# A nanobody against a Robinsoniella acetyltransferase

Our target is the spermine/spermidine acetyltransferase from Robinsoniella.

Target sequence: MKNNMEKSFNDSKKRTYVQVGENIEYHFEKVTKSNLQDILNLHLPEEQKHFIETPLECLKEAEELNDWQPRGIYYRDQLIGFTMYGEILSEKRVWMDRLLIDHKFQGQGHGKKALSSLIAYLFRKYSCSEIYLSLYPDNQRAFTLYENLGFMLNGELDTKGEQIMVLEKRTWLYNLENENRHYL

The site is rich in acidic residues. It spans a helical stretch with E61 and E64, the neighboring L65 and D67, a strand bearing W95 and D97, and a loop from E156 to G161.

Our starting binder is a nanobody, numbered sequentially along its chain: QVQLQESGGGLVQAGGSLRLSCAAAGRISSSYAMGWFRQAPGKEREFVGTMLLINDRTYYADSVKGRFIISRDNAKNTVYLQMNSLKPEDTAVYYCAAFRARGSSVYSPDYWGQGTQVTVSS

This is the structural model for those sequences.
């Protein structure tokens, strides 16, 4: 039988991940007729538009390539943003391609919290060991955010010359474990 | 199926210009990008630039920015690479490629051309 203290720590950390992923205030909902116009009306500040494609562009791509999953990001049933993710079966890579928070909801901590919730959800949904994304080299704000979450450059570029970063599940879980210890 | 064929390679003096063409046979989805890569002898293939087919936006490697221009002619189903102010370091086999605009590495295209040699003499 495992040591009671060691078993308790392991169970608590697993339950914390499941609780955050299941009962978090952030939800990722399908694009439907009822939310489509609100999603299309999401706006970024002008200085951010060159880093990210619009929700309309993503929805058109998902119509042609059905492995993409466009989603509205909700905070307590309020639409605040948009994301798109998917598993590209030919490479068996799970991509987190898009995370957009509407300008009205920026500066309130939603970006990091929504991103962390999405990461936990994707690892569970796809049972994958890695999550991939790309970003422009001069998007330092996003790079710092992703690096702090444990993403690392893998030396590859995407089709737009963006750098590819990878998050390993074990790195993600290790970082969450260290955060929990810090708050004890 | 998509087949890509490059043309327009050759010998050119440093400081000169050359225009490469990539003719596509077959339909390429507008959710794709077409791009140019190059490989010098004994080196790895490197990214040169891409064009998104949905909106014609282009992206270039730092080593060629301001010197190389990607364009296309939809009527002829052809993408071009205009290479200006050529340097001996630009000597390579140049490849056309097509790949998904998102969710892919430039080193895993769905379609490759056969390549065309560009030689820049000093």
């Amino acid at each position: 039988m495992k040591n009671n203290m060691e078993k308790s720590f392991n169970d608590s950390k697993k339950r914390t991940y499941v609780q955050v992923g299941e009962n978090i205030e952030y939800h990722f909902e399908k694009v439907t007729k009822s939310n489509l116009q609100d999603i299309l009306n999401l706006h970024l500040p002008e200085e951010q538009k060159h880093f990210i494609e619009t929700p309309l562009e993503c929805l058109k791509e998902a119509e042609e390539l059905n492995d993409w999953q466009p989603r509205g990001i909700y905070y307590r049933d309020q639409l605040i943003g948009f994301t798109m993710y998917g598993e590209i079966l030919s490479e068996k890579r799970v991509w987190m391609d898009r995370l957009l928070i509407d300008h009205k909801f920026q500066g309130q901590g939603h970006g990091k919290k929504a991103l962390s919730s999405l990461i936990a959800y994707l690892f569970r949904k796809y049972s994958c060991s890695e999550i991939y994304l790309s970003l422009y080299p001069d998007n330092q704000r996003a790079f710092t955010l992703y690096e702090n979450l444990g993403f690392m450059l893998n030396g590859e570029l995407d089709t737009k010359g963006e750098q590819i970063m990878v998050l390993e599940k074990r790195t993600w879980l290790y970082n969450l474990e260290n955060e929990n210890r810090h708050y004890l | 199926q998509v087949q890509l064929q490059e043309s327009g390679g050759g010998l050119v003096q440093a400081g000169g210009s050359l225009r490469l063409s990539c003719a596509a046979a077959g339909r390429i989805s507008s959710s794709y990008a077409m791009g140019w890569f190059r490989q010098a002898p004994g080196k790895e293939r490197e990214f040169v630039g891409t064009m998104l087919l949905i909106n014609d936006r282009t992206y270039y490697a730092d080593s060629v920015k301001g010197r190389f221009i990607i364009s296309r002619d939809n009527a002829k189903n052809t993408v071009y690479l205009q290479m200006n102010s050529l340097k001996p370091e630009d000597t390579a086999v140049y490849y056309c490629a097509a790949f998904r605009a998102r969710g892919s590495s430039v080193y895993s295209p769905d379609y490759w051309g056969q390549g065309t040699q560009v030689t820049v003499s000093s």

Every structure and binding effect here is computed, and none is measured. Each variant is built on the current lead, the best design so far, and compared with it.

## 1. S104T

Taken alone, the S104T variant, changed in CDR3, is predicted to bind about as tightly as the current lead. The serine only grazes the target, whereas threonine hydrogen bonds to target E91. That bond brings no evident benefit, and we keep serine.

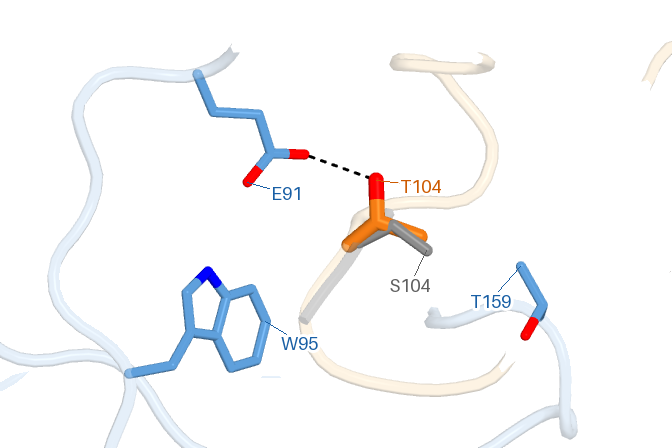
S104T near target E91, W95 and T159, with the old side chain gray, the new one orange and target residues blue. The close-ups each come from a single predicted structure, whose polar contacts are dashed; the discussion ignores those that don't recur across predictions.

## 2. V106T

Under V106T, also in CDR3, the predicted interface becomes neither stronger nor weaker. Valine lies against target L157, D158 and T159, with a backbone-to-backbone hydrogen bond to L157. Threonine, similar in shape, preserves all this and adds a bond to the L157 backbone, perhaps just repaying the cost of taking its hydroxyl out of water. Valine stays.

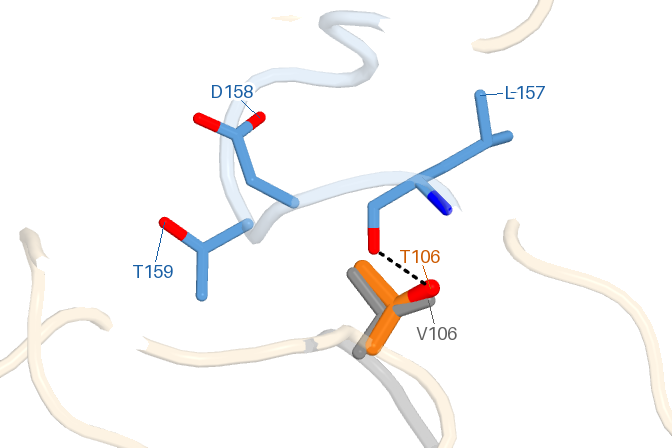
V106T beside target L157, D158 and T159.

## 3. V106P

For V106P, the prediction is a probable impairment, though with some doubt. No reliable binding geometry emerges. Proline lacks an amide hydrogen and restricts the backbone, so it may disrupt valine's pairing with target L157. We leave it behind.

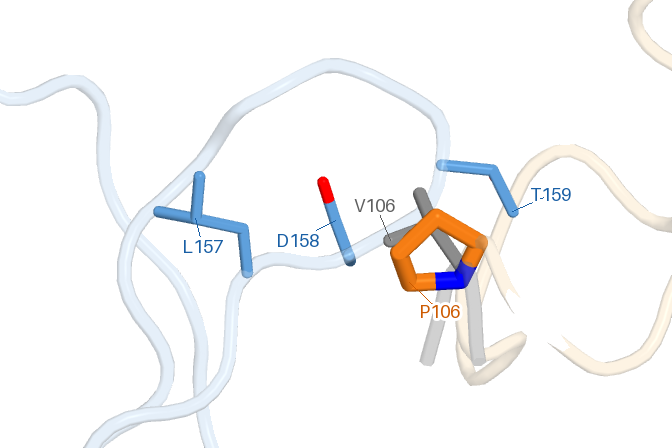
V106P with target L157, D158 and T159.

## 4. R100E

Carrying R100E in CDR3, the nanobody is predicted to be a weaker binder. Arginine rests on target L65 and forms a salt bridge with D67, while the glutamate variant cannot be placed with confidence. Reversing the charge plausibly turns attraction into repulsion, and we retain arginine.

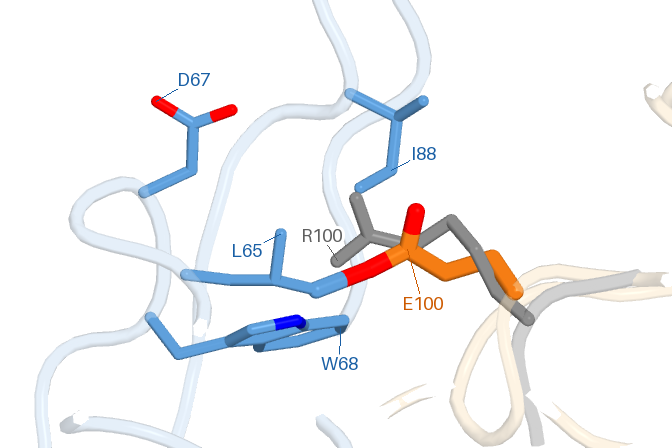
R100E with target L65, D67, W68 and I88.

## 5. V106I

Predicted affinity after V106I is improved. Isoleucine keeps valine's backbone bond to target L157 and touches the same three residues, L157 through T159. With no new partner, the likeliest explanation is that its extra carbon fills the space better. This variant becomes the current lead.

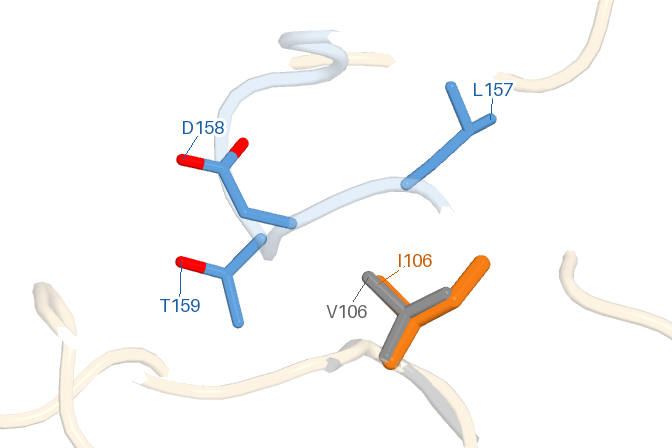
V106I against target L157, D158 and T159.

## 6. S31F

Taken alone, the S31F variant, changed in CDR1, is expected to bind far less tightly than the current lead. Serine nestles against target E61 and L65 and hydrogen bonds to E64 through both side chain and backbone. Phenylalanine yields no dependable model of the complex, perhaps because a bulky, rigid ring cannot fit here. Serine remains.

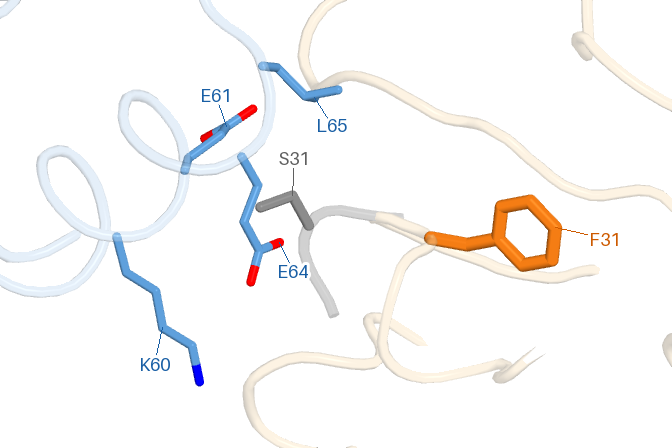
S31F laid onto the earlier design's pose, near target K60, E61, E64 and L65.

## 7. I106K and S108R

Under I106K and S108R, both in CDR3, the interface is expected to weaken. Lysine keeps isoleucine's contacts with the target loop. Arginine presses on target E91, which serine only brushed, but brings its charge near target R93. Binder A101 also loses its backbone bond to target T159. Repulsion may contribute, but we cannot separate the substitutions, and neither is kept.

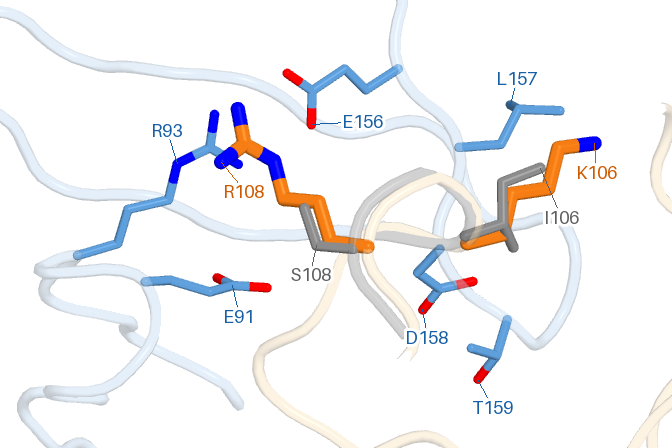
I106K and S108R with target E91, R93 and E156 through T159.

## 8. S31K and Y107Q

Combining S31K in CDR1 with Y107Q in CDR3 is predicted to be a wash. Lysine gives up serine's contact with target E61 and its bonds to E64, retaining only L65. Glutamine sits against target E156, as tyrosine does. A flexible lysine may be easier to accommodate than a ring, or the two effects may cancel. The current lead stands.

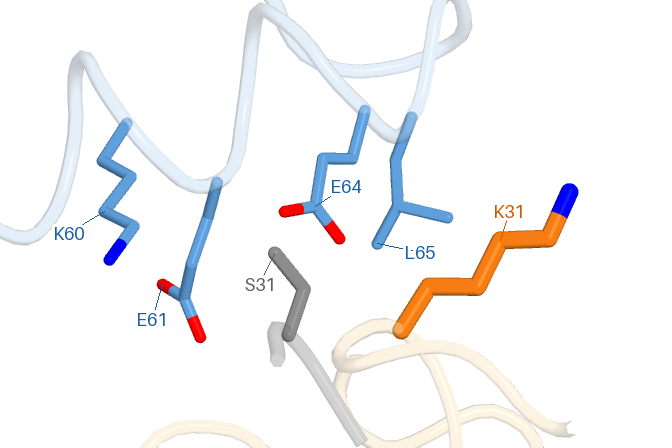
S31K near target K60, E61, E64 and L65.

## 9. Y107N

Carrying Y107N, the nanobody is probably a stronger binder, according to the prediction. Tyrosine leans on target E156, yet asparagine makes no lasting target contact. Elsewhere, binder S105 also leaves E156, and binder R57 gains a hydrogen bond to target Y136. The local contacts do not explain the gain, though a smaller residue may let the nanobody settle differently. This is now the current lead.

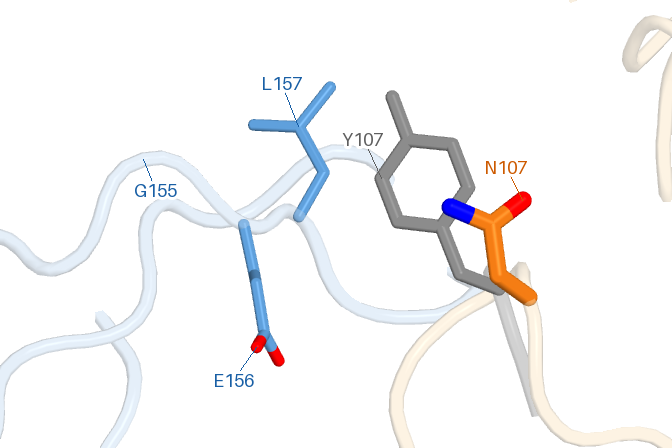
Y107N beside target G155, E156 and L157.

## 10. G103E

Computed affinity after G103E in CDR3 is essentially unchanged. Glycine hardly meets the target. Glutamate reaches target W68, W95 and D97 and forms a salt bridge with R98, but sits close to the like charge of D97. Binder R102 and S104 gain backbone bonds to target T159, while binder R100 loses its salt bridge. Gains and losses seem to balance, and glycine stays.

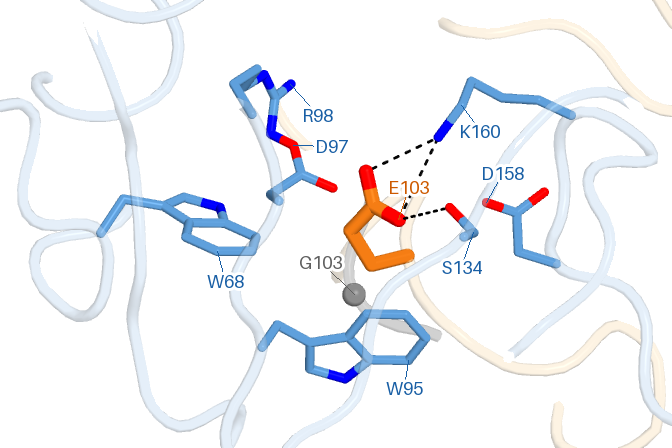
G103E among target W68, W95, D97 and R98.

## 11. S104G and I106P

With S104G and I106P together, the variant is predicted to bind far less tightly than the current lead. The pair replaces a lightly touching serine and the isoleucine that pairs with target L157, and no trustworthy arrangement results. Proline is again suspect, but glycine may share responsibility. We keep neither.

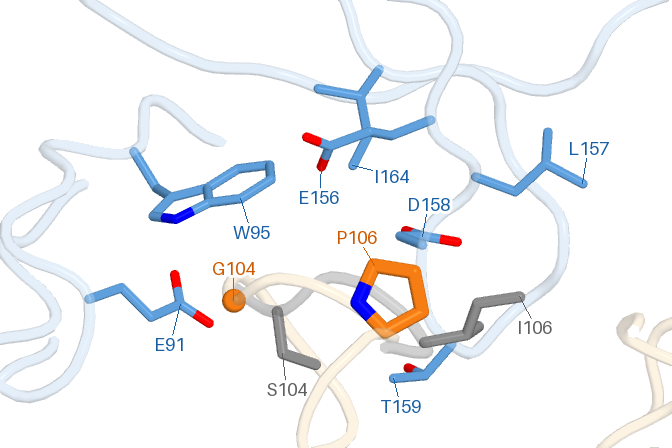
S104G and I106P with target E91, W95, L157, D158 and T159.

## 12. S108W

Under S108W, the modelled interface is about as strong as before. Serine now rests on target E91, whereas tryptophan merely skims E91, R93 and E156. The large ring seems to find no pocket, and we stay with serine.

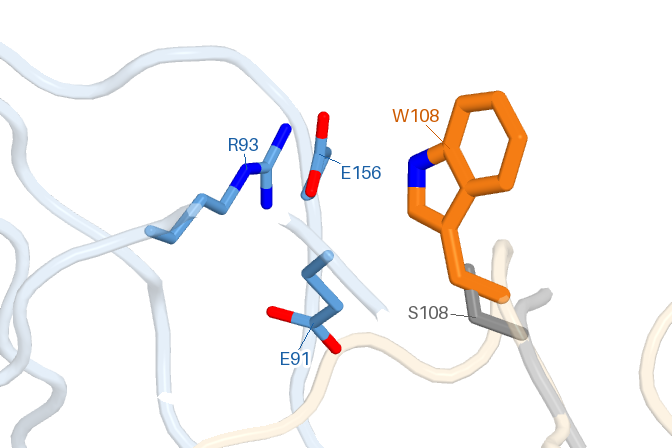
S108W near target E91, R93 and E156.

## 13. S29N

For S29N in CDR1, the forecast is a probable wash. Serine's hydrogen bond to target E64 gives way to simple contact between asparagine and the same residue. That particular bond appears replaceable, but the exchange is not carried forward.

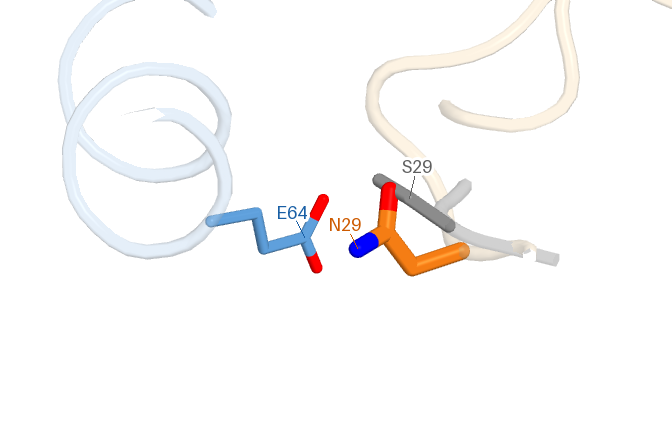
S29N beside target E64.

## 14. R100F and I106Y

Carrying R100F and I106Y, the nanobody is predicted to be a far weaker binder. Phenylalanine touches target W68, I88 and E91 but forfeits arginine's salt bridge to D67. Tyrosine still meets target D158 and T159 but loses L157 and its backbone bond. Binder T50 also loses its bond to target T159. The new aromatic contacts apparently cannot offset these losses, though we cannot say which substitution costs more. Both are dropped.

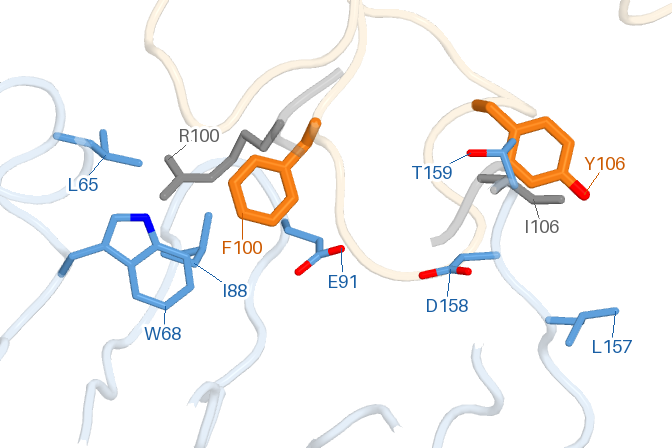
R100F and I106Y with target L65, W68, I88, E91 and L157 through T159.

## 15. T50S and I106K

Predicted affinity after T50S in CDR2 and I106K is sharply reduced. In the current lead, both positions hold the same target loop, threonine bonding to the T159 backbone and isoleucine to that of L157. The variant has no convincing docked structure. Disturbing two holds at once may be too much, but neither substitution is tested alone, and neither is retained.

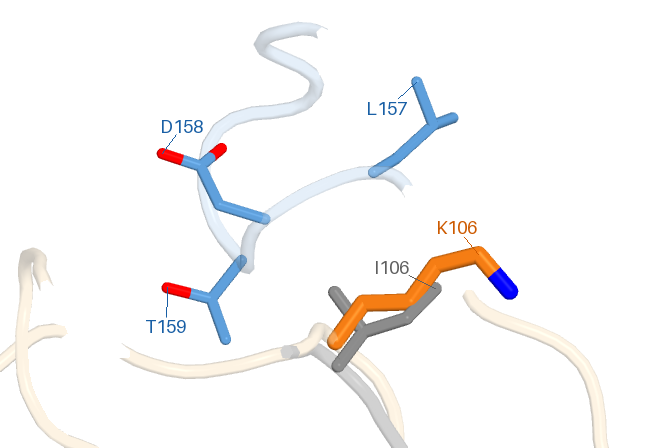
I106K with target L157, D158 and T159.

## 16. S104G

Taken alone, the S104G variant is predicted to bind less tightly than the current lead. Both serine and glycine only brush the target around E91, W95 and T159, so direct contacts explain little. Binder R100 slips off target L65, and glycine's flexibility may loosen CDR3. Serine stays.

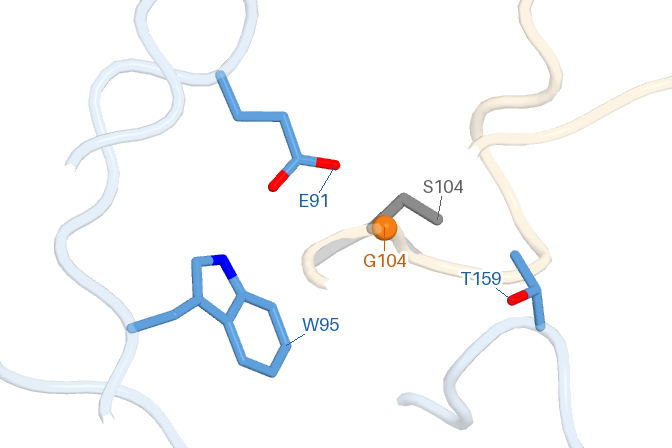
S104G near target E91, W95 and T159.

## 17. S29K and F99L

Under S29K in CDR1 and F99L in CDR3, the interface is predicted to strengthen. Where serine hydrogen bonds to target E64, lysine lies along that residue and bonds to its backbone. Leucine preserves phenylalanine's contact with target T159. Binder R100 and S104 gain backbone bonds to T159, while binder A101 loses one. Positive charge may suit the acidic helix, and leucine may let CDR3 settle closer, but the credit belongs to the pair. We keep both.

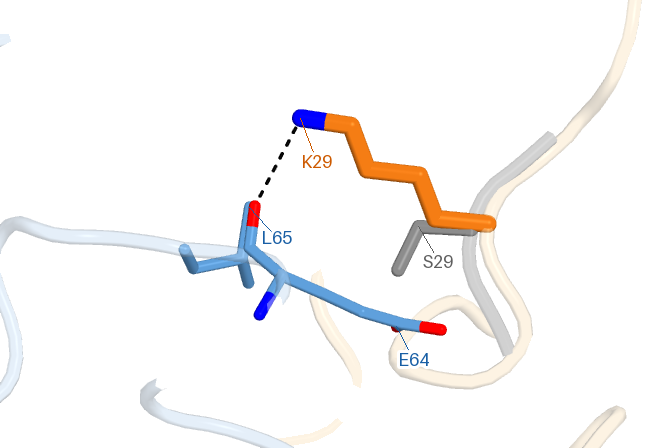
S29K beside target E64 and L65.

## What this target wants

The best design carries S29K, F99L, V106I and Y107N. It is predicted to bind far better than the start, with a confidently modelled interface.

Final sequence: QVQLQESGGGLVQAGGSLRLSCAAAGRIKSSYAMGWFRQAPGKEREFVGTMLLINDRTYYADSVKGRFIISRDNAKNTVYLQMNSLKPEDTAVYYCAALRARGSSINSPDYWGQGTQVTVSS

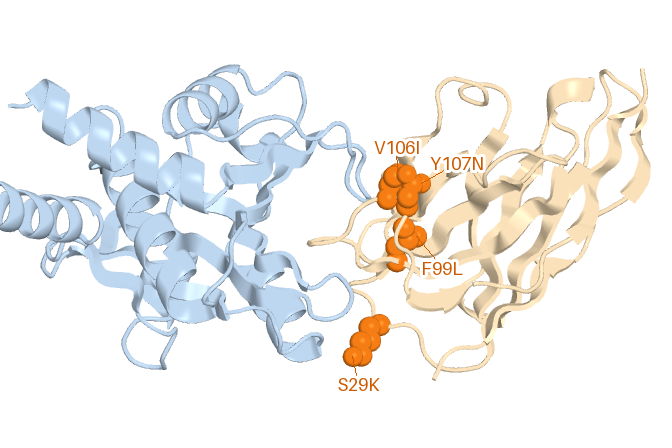
The final complex, with the target pale blue, the binder pale orange and side chains that differ from the start as orange spheres.

The predictions favor a close hold on the target loop from L157 to G161. Binder position 106 does best with isoleucine, branched and nonpolar, with its backbone free to pair with target L157. Binder T50, R100 and S104 bond to the target's T159, L99 rests on it, and L52 and Y59 cover target K160. Asparagine is preferred to tyrosine at binder position 107, even without a steady contact.

On the acidic surface, the predictions favor positive and small polar side chains. Binder R100 pairs with target D67, and R102, never varied here, pairs with target E53, E61 and D97. Binder S30 and S31 hydrogen bond to target E64, joined by K29, which is supported only in combination with L99.

They argue against a negative charge at binder position 100, phenylalanine at 31, glycine at 104 and probably proline at 106. Lysine and tyrosine at 106 also fare poorly, though only paired substitutions test them. Throughout, an added contact counts for little in these models unless the whole interface benefits.